# Fitting a nanobody to a sensor histidine kinase

The starting design is a 113-residue nanobody that lies across several β-strands and an adjoining loop of a *Streptomyces* sensor histidine kinase. All structures and binding outcomes here are computed; none comes from measurement.

Target sequence, possibly a single domain: MDGGRVRGHAAVPVELDLRLPSERVPERLEVAAYYVTSECLTNAAKHAHARVVQVAARVRDDVLELTVRDDGVGGADPGRGSGLIGLIDRVEAIGGKLAVGSPPGEGTTVDVRLPLAGSSPGL

Starting nanobody: EVQLVESGGGVVQPGGSLRLSCVASRISISDSIMAWYRQTPGNQRDWLATISSLGTTYYADSVKGRFTVSRDNAKNTVYLQMNSLRPEDTALYYCRDLTRDYWGQGTLVTVSS

Predicted structure:
């Protein structure tokens, strides 16, 4: 996962807190996590005018948990034709769940949970 | 119809502690990203803390180390534990469901010596 790939005049700092067992995360979940993280970083750098992005990932209770937060302009809405619909569809296709909080002016937080034990939609 | 109701505010001495609660009705917050804000007279609401639907927490620098956000999804409730309170923490405190964009009505915290 490349959480540090940011481009532009001033790179957006990325703070990483990754607590992942590299050999225990199935490839399909790694691909989904990369997709979500890459899209969130792109949005933070190009659209949100964020000054920092925080990426946290861990495995807990057989669930891969990923949270990405930026301090940008916010205002992302999955129901209004934002890029978030594509993220939701990809996550749900593999049995996961995605939540977003993106109040205008307050940045964006994206939560993803991906059960390691297949397509359980669990908590 | 959907309501977020804060409670636990009150008057406390500097250095004291309070625990705020935010109980949701008519909607489950278990899948929501929740946050706490505060507002002083004449100012906009300041973000304090966010707790993700998975329990990951984020804090504003002004409260980091003193305030702790937590959740109990079985009780449909989010908490803000406030320790080492200062007069500057006097404000109206709001919870917010960031995912569905609902605000609570607020609970007043007064820290006075």
């Amino acid at each position: 996962m490349d959480g540090g790939r940011v481009r532009g005049h001033a790179a957006v700092p990325v703070e990483l807190d990754l607590r992942l067992p590299s050999e225990r995360v199935p490839e399909r979940l790694e691909v989904a996590a990369y997709y979500v993280t890459s899209e969130c970083l792109t949005n933070a750098a190009k659209h949100a005018h964020a000054r920092v992005v925080q990426v946290a990932a861990r495995v807990r209770d057989d669930v891969l948990e990923l949270t990405v937060r930026d301090d940008g302009v916010g205002g992302a809405d999955p129901g209004r034709g934002s890029g978030l619909i594509g993220l939701i569809d990809r996550v749900e296709a593999i049995g996961g769940k995605l939540a977003v909080g993106s109040p205008p002016g307050e940045g964006t937080t994206v939560d993803v949970r991906l059960p390691l034990a297949g397509s359980s939609p669990g908590l | 119809e959907v309501q977020l109701v804060e409670s636990g505010g009150g008057v406390v001495q500097p250095g004291g502690s309070l625990r705020l609660s935010c109980v949701a009705s008519r909607i489950s917050i278990s899948d929501s990203i929740m946050a706490w804000y505060r507002q002083t007279p004449g100012n906009q609401r300041d973000w304090l803390a966010t707790i993700s639907s998975l329990g990951t927490t984020y804090y504003a620098d002004s409260v980091k180390g003193r305030f702790t956000v937590s959740r109990d999804n079985a009780k449909n409730t989010v908490y803000l534990q406030m320790n080492s309170l200062r007069p500057e923490d006097t404000a109206l405190y709001y919870c917010r469901d960031l995912t569905r964009d609902y605000w609570g009505q607020g609970t007043l915290v007064t820290v006075s010596s």

Numbering runs sequentially along each chain, without an antibody scheme. In the binder's CDR1 loop, D31 pairs with target K97 and I33 rests on the strands. In CDR2, S53 hydrogen-bonds to target D111, while binder L54 and Y58 cover neighboring strand residues. CDR3 reaches target V100 and P103, and framework W47 leans on target R69.

## Trial 1: L54W

Binder L54 touches target E65, D111 and R113, with a backbone hydrogen bond to R60. Tryptophan comes out ahead in the prediction and becomes the running best. It spreads over target A56, R58, E65, L66, T67 and R113, hydrogen-bonds to T67 and D111, and forms a backbone hydrogen bond with R58. Its broad ring probably covers the strands more fully.

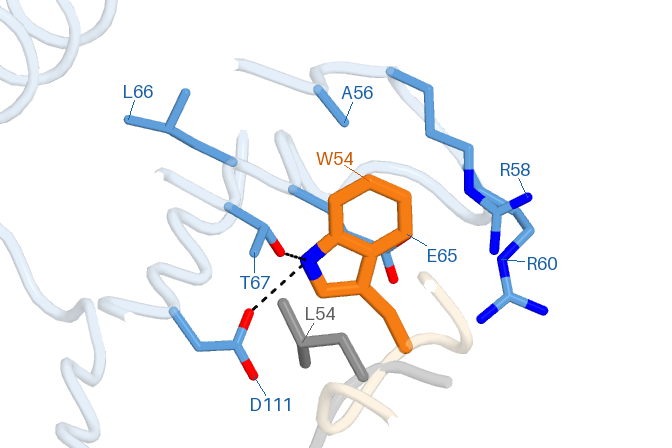
L54W beside target R58, E65, T67 and D111, with the old side chain gray, the new one orange and target residues blue. Dashes in these pictures mark polar contacts in a single prediction; the text counts only contacts that most of the models share.

## Trial 2: I33F

Binder I33 sits against target A99, V100, T109 and D111. Phenylalanine is predicted to weaken binding greatly. No reliable pose emerges, perhaps because the ring is too bulky.

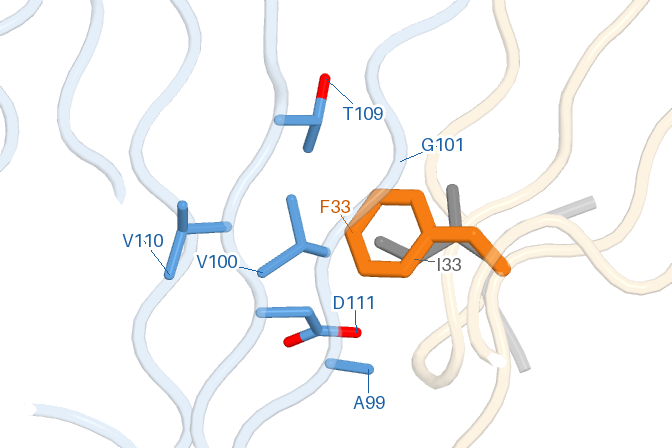
I33F with target A99, V100, T109 and D111.

## Trial 3: Y58Q and L98Y

Binder Y58 lies on target Q54, T67 and R69, while binder L98 meets target G101 and P103. The pair comes out far behind in the prediction, and its placement is uncertain. Either removing one ring or adding the other could be responsible.

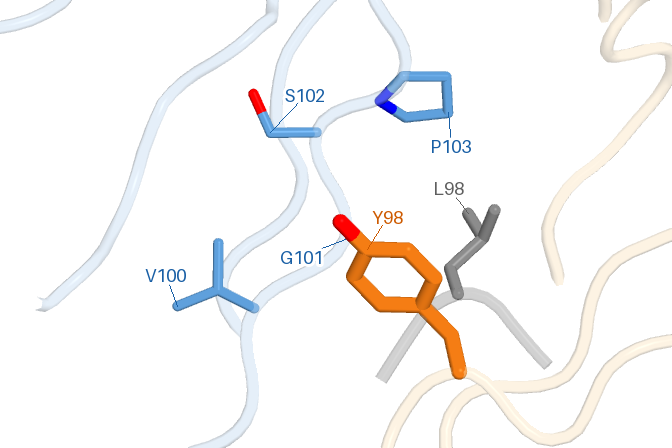
L98Y near target G101 and P103.

## Trial 4: I33E

Glutamate replaces binder I33 beside target A99, V100, T109 and D111. The predicted effect is strongly negative, with no dependable pose. A carboxylate plausibly suits neither the nonpolar neighbors nor the acidic one.

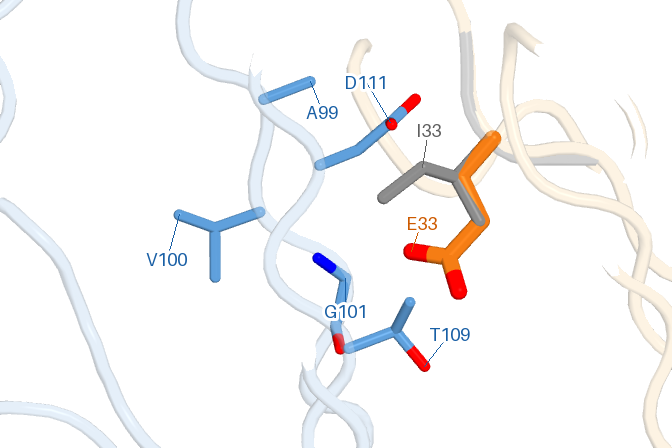
I33E laid onto the earlier pose, near target A99, T109 and D111.

## Trial 5: S52H and W54N

Binder S52 only grazes target T67 and D111, whereas binder W54 covers the patch around target E65 and T67. By the model, this variant is far less likely to bind. It cannot be placed reliably; losing the large ring may matter, but the edits are not separated.

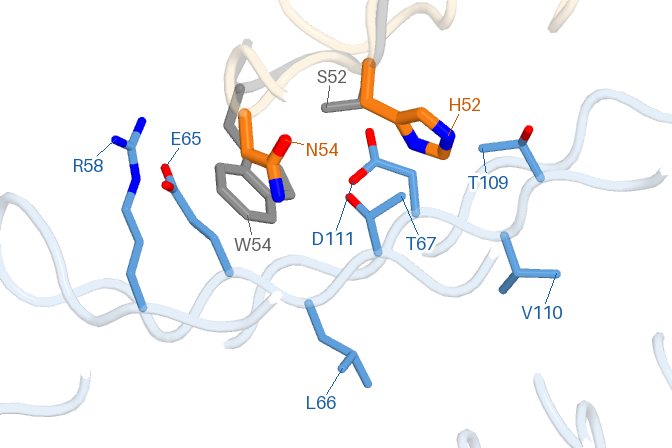
S52H and W54N laid onto the earlier pose, near target E65, T67 and D111.

## Trial 6: D31V and T99K

In the running best, binder D31 forms salt bridges with target K97 and R113, and binder T99 touches target A99. Together the edits are predicted to weaken binding sharply, leaving the pose unresolved. Removing an acid and adding a base near positive target residues could each contribute.

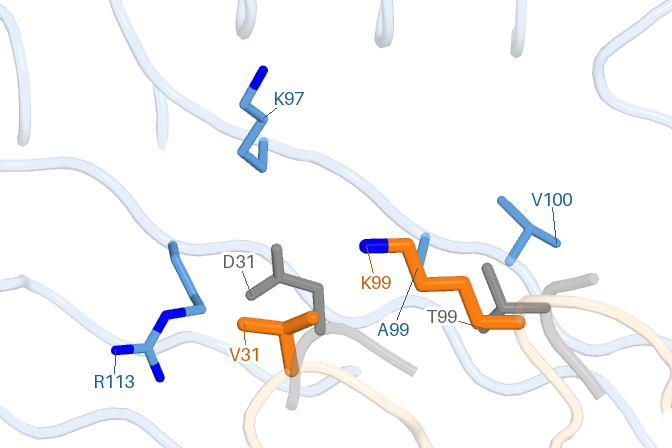
D31V and T99K with target K97, A99 and R113.

## Trial 7: W54H

Binder W54, hydrogen-bonded to target T67 and D111, becomes histidine. The design falls far behind in the prediction and has no trustworthy pose. Histidine can also donate a hydrogen bond, so tryptophan's larger nonpolar surface seems important.

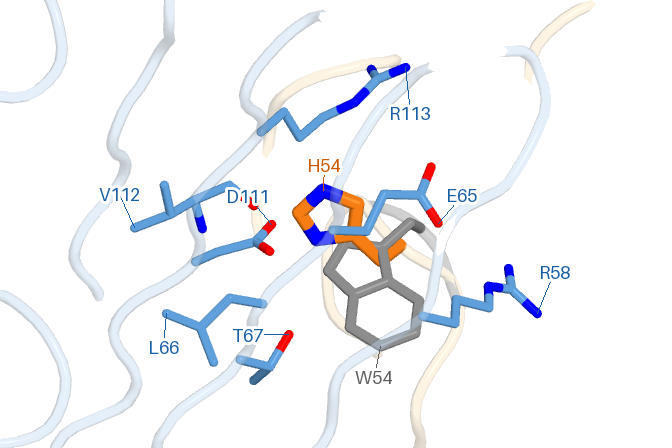
W54H laid onto the earlier pose, near target R58, E65 and T67.

## Trial 8: S53H and Y58N

Binder S53 hydrogen-bonds to target D111, and binder Y58 rests on target Q54, T67 and R69. Changing both has a large negative predicted effect. Without a reliable pose, disrupted hydrogen bonding and lost ring packing both remain possible causes.

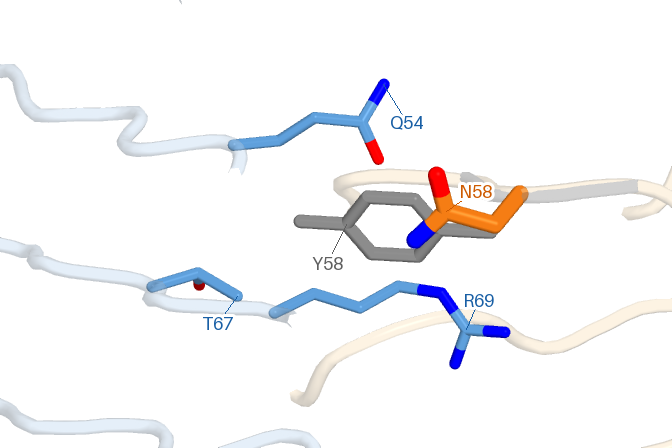
Y58N laid onto the earlier pose, near target Q54, T67 and R69.

## Trial 9: Y58W

A larger ring replaces binder Y58 over target Q54, T67 and R69. The prediction is about level, so tyrosine stays. Tryptophan adds target V55 and A56. Elsewhere, binder R96 gains a salt bridge to target E106, while binder D31 loses packing against target K97. Added contacts need not improve a design.

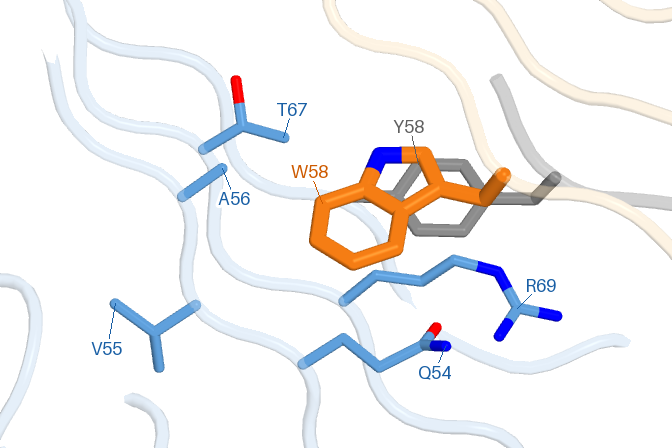
Y58W with target Q54, V55, A56, T67 and R69.

## Trial 10: Y58R

Arginine takes the place of binder Y58 against target Q54, T67 and R69. Binding becomes much less likely, by the model. The pose is uncertain, but repulsion from target R69 and loss of aromatic packing are reasonable suspects.

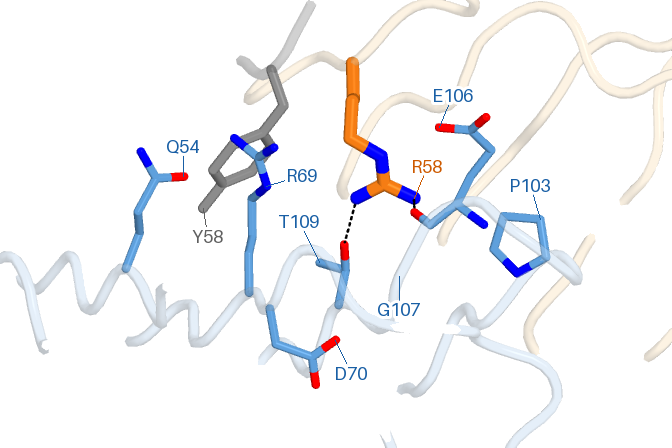
Y58R with target Q54, R69 and E106.

## Trial 11: T99Y

Binder T99 contacts target A99. Tyrosine comes out behind in the prediction, with no firm placement. Its ring may be too large for this spot.

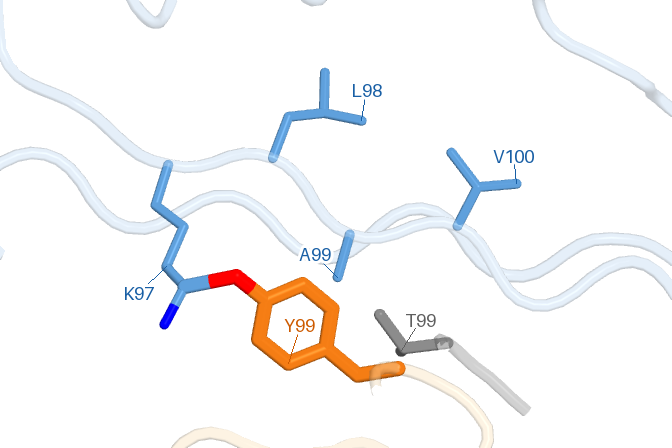
T99Y near target K97, A99 and V100.

## Trial 12: I33Y

Binder I33, nestled against target A99, V100, T109 and D111, becomes tyrosine. The predicted effect is strongly negative, and no credible pose results. As with phenylalanine, crowding is a likely cause.

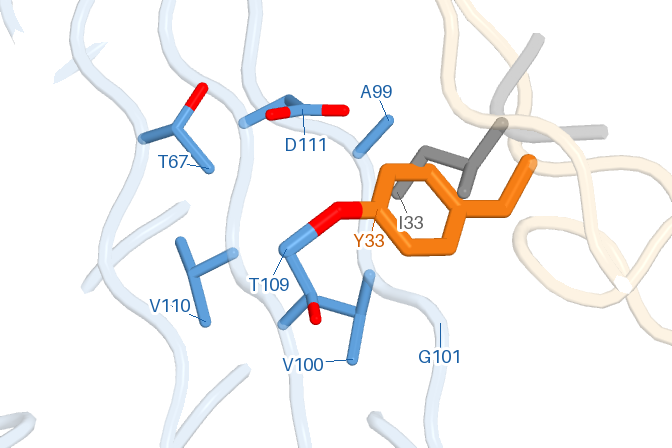
I33Y with target A99, V100, T109 and D111.

## Trial 13: T56V and T99V

Binder T56 brushes target A56 and T67, and binder T99 touches target A99. The double edit comes out far ahead in the prediction and becomes the running best.

Binder V56 now packs against target A56, and binder V99 keeps the contact with target A99. Binder S52, W54 and R96 gain packing with target T67, A57 and P103, respectively, although binder D31 loses packing with target K97. Valine swaps threonine's hydroxyl for a methyl, which probably suits the alanines opposite. Neither edit can be credited alone.

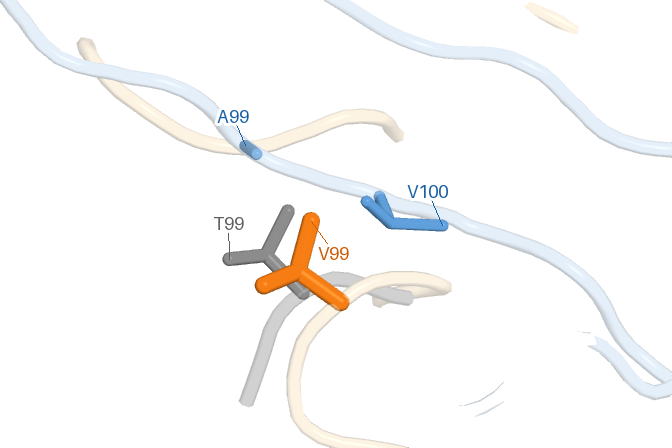
T99V beside target A99 and V100.

## Trial 14: I33M

Binder I33 still meets target A99, V100, T109 and D111. Methionine is predicted to weaken binding. It keeps those partners, but binder L98 loses contact with target P103. A flexible chain may seat the nanobody less well than compact, branched isoleucine.

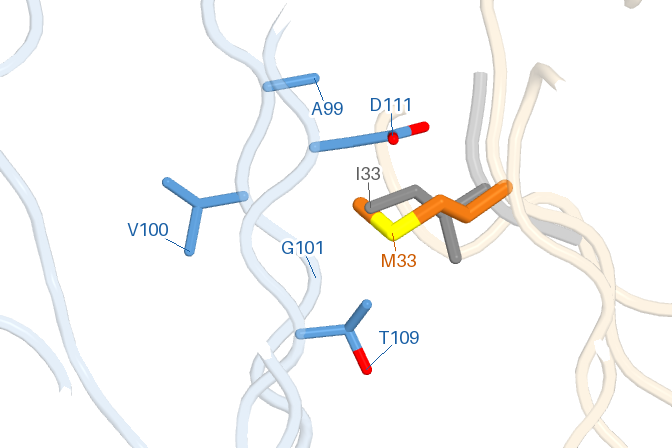
I33M with target A99, V100, T109 and D111.

## Trial 15: I33W

Tryptophan replaces binder I33 on the same target patch, around V100 and T109. This design is far less likely to bind, by the model. Like the other aromatics tried here, it yields no reliable pose, suggesting limited room.

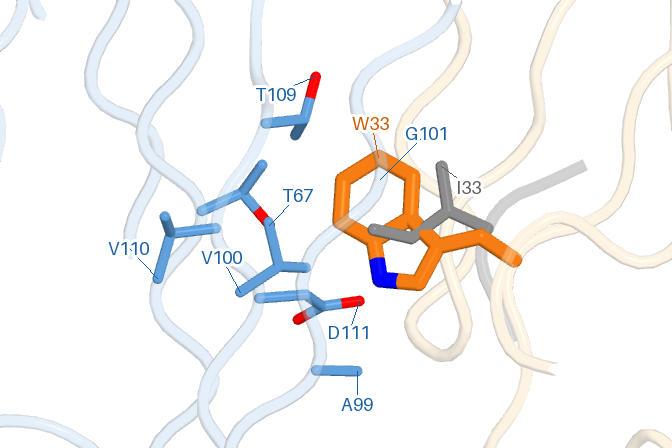
I33W with target T67, V100, T109 and D111.

## Trial 16: W54R

Binder W54 now spans target A56 to R58 and E65 to T67. Arginine falls far behind in the prediction, its placement unresolved. Although it could in principle pair with target E65, it lacks the broad ring and may be repelled by target R58.

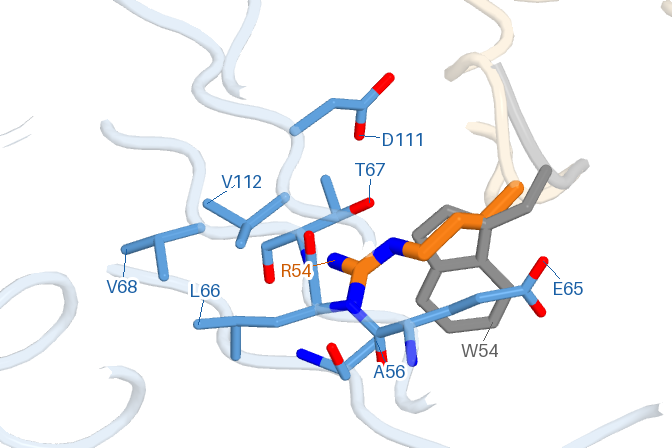
W54R laid onto the earlier pose, near target A56, E65 and T67.

## Trial 17: L98S

Binder L98 rests against P103 in the target's loop. Serine is predicted to strengthen binding and is carried forward. It keeps the proline contact and adds a hydrogen bond to target E106, suggesting that a small polar group suits this edge of the site.

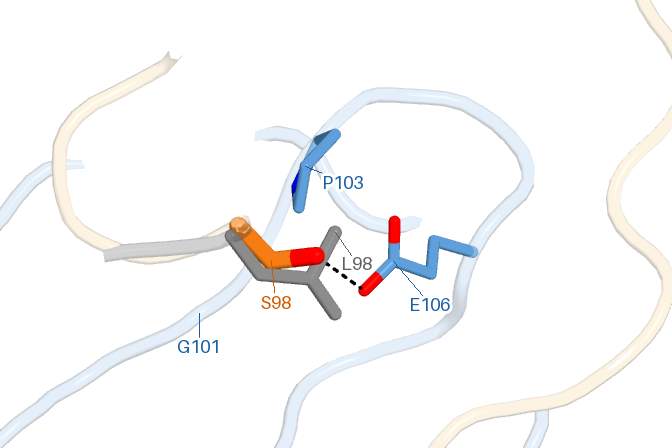
L98S beside target G101, P103 and E106.

## The resulting design

The overall best sequence: EVQLVESGGGVVQPGGSLRLSCVASRISISDSIMAWYRQTPGNQRDWLATISSWGVTYYADSVKGRFTVSRDNAKNTVYLQMNSLRPEDTALYYCRDSVRDYWGQGTLVTVSS

It carries L54W, T56V, L98S and T99V, and comes out far ahead of the start in the prediction, with a confidently modelled interface.

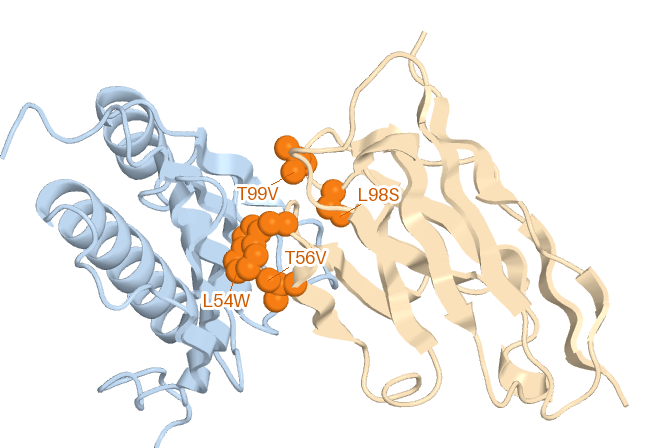
The final complex, with the target pale blue, the binder pale orange and side chains that differ from the start as orange spheres.

## What this target wants from a binder

The predictions favor side chains sized to each part of the strand surface. Binder position 54 does best with tryptophan, spread around target E65 and T67, and much worse with histidine or arginine. Binder position 33 prefers compact isoleucine: aromatics and glutamate are strongly disfavored, methionine less so. Binder position 58 accepts tyrosine or tryptophan over target Q54, T67 and R69, but not arginine.

Valines at binder positions 56 and 99, each facing a target alanine, are favored as a pair, while tyrosine at 99 is best avoided. Serine at binder position 98 supplies a hydrogen bond to target E106, which framework Y37 and W47 also contact in the final model.

That model retains the salt bridge from binder D31 to target K97 and the hydrogen bonding from binder S53 to target D111. Both binder residues are changed only in double edits, so their individual worth is unknown, but the predictions favor designs that keep them.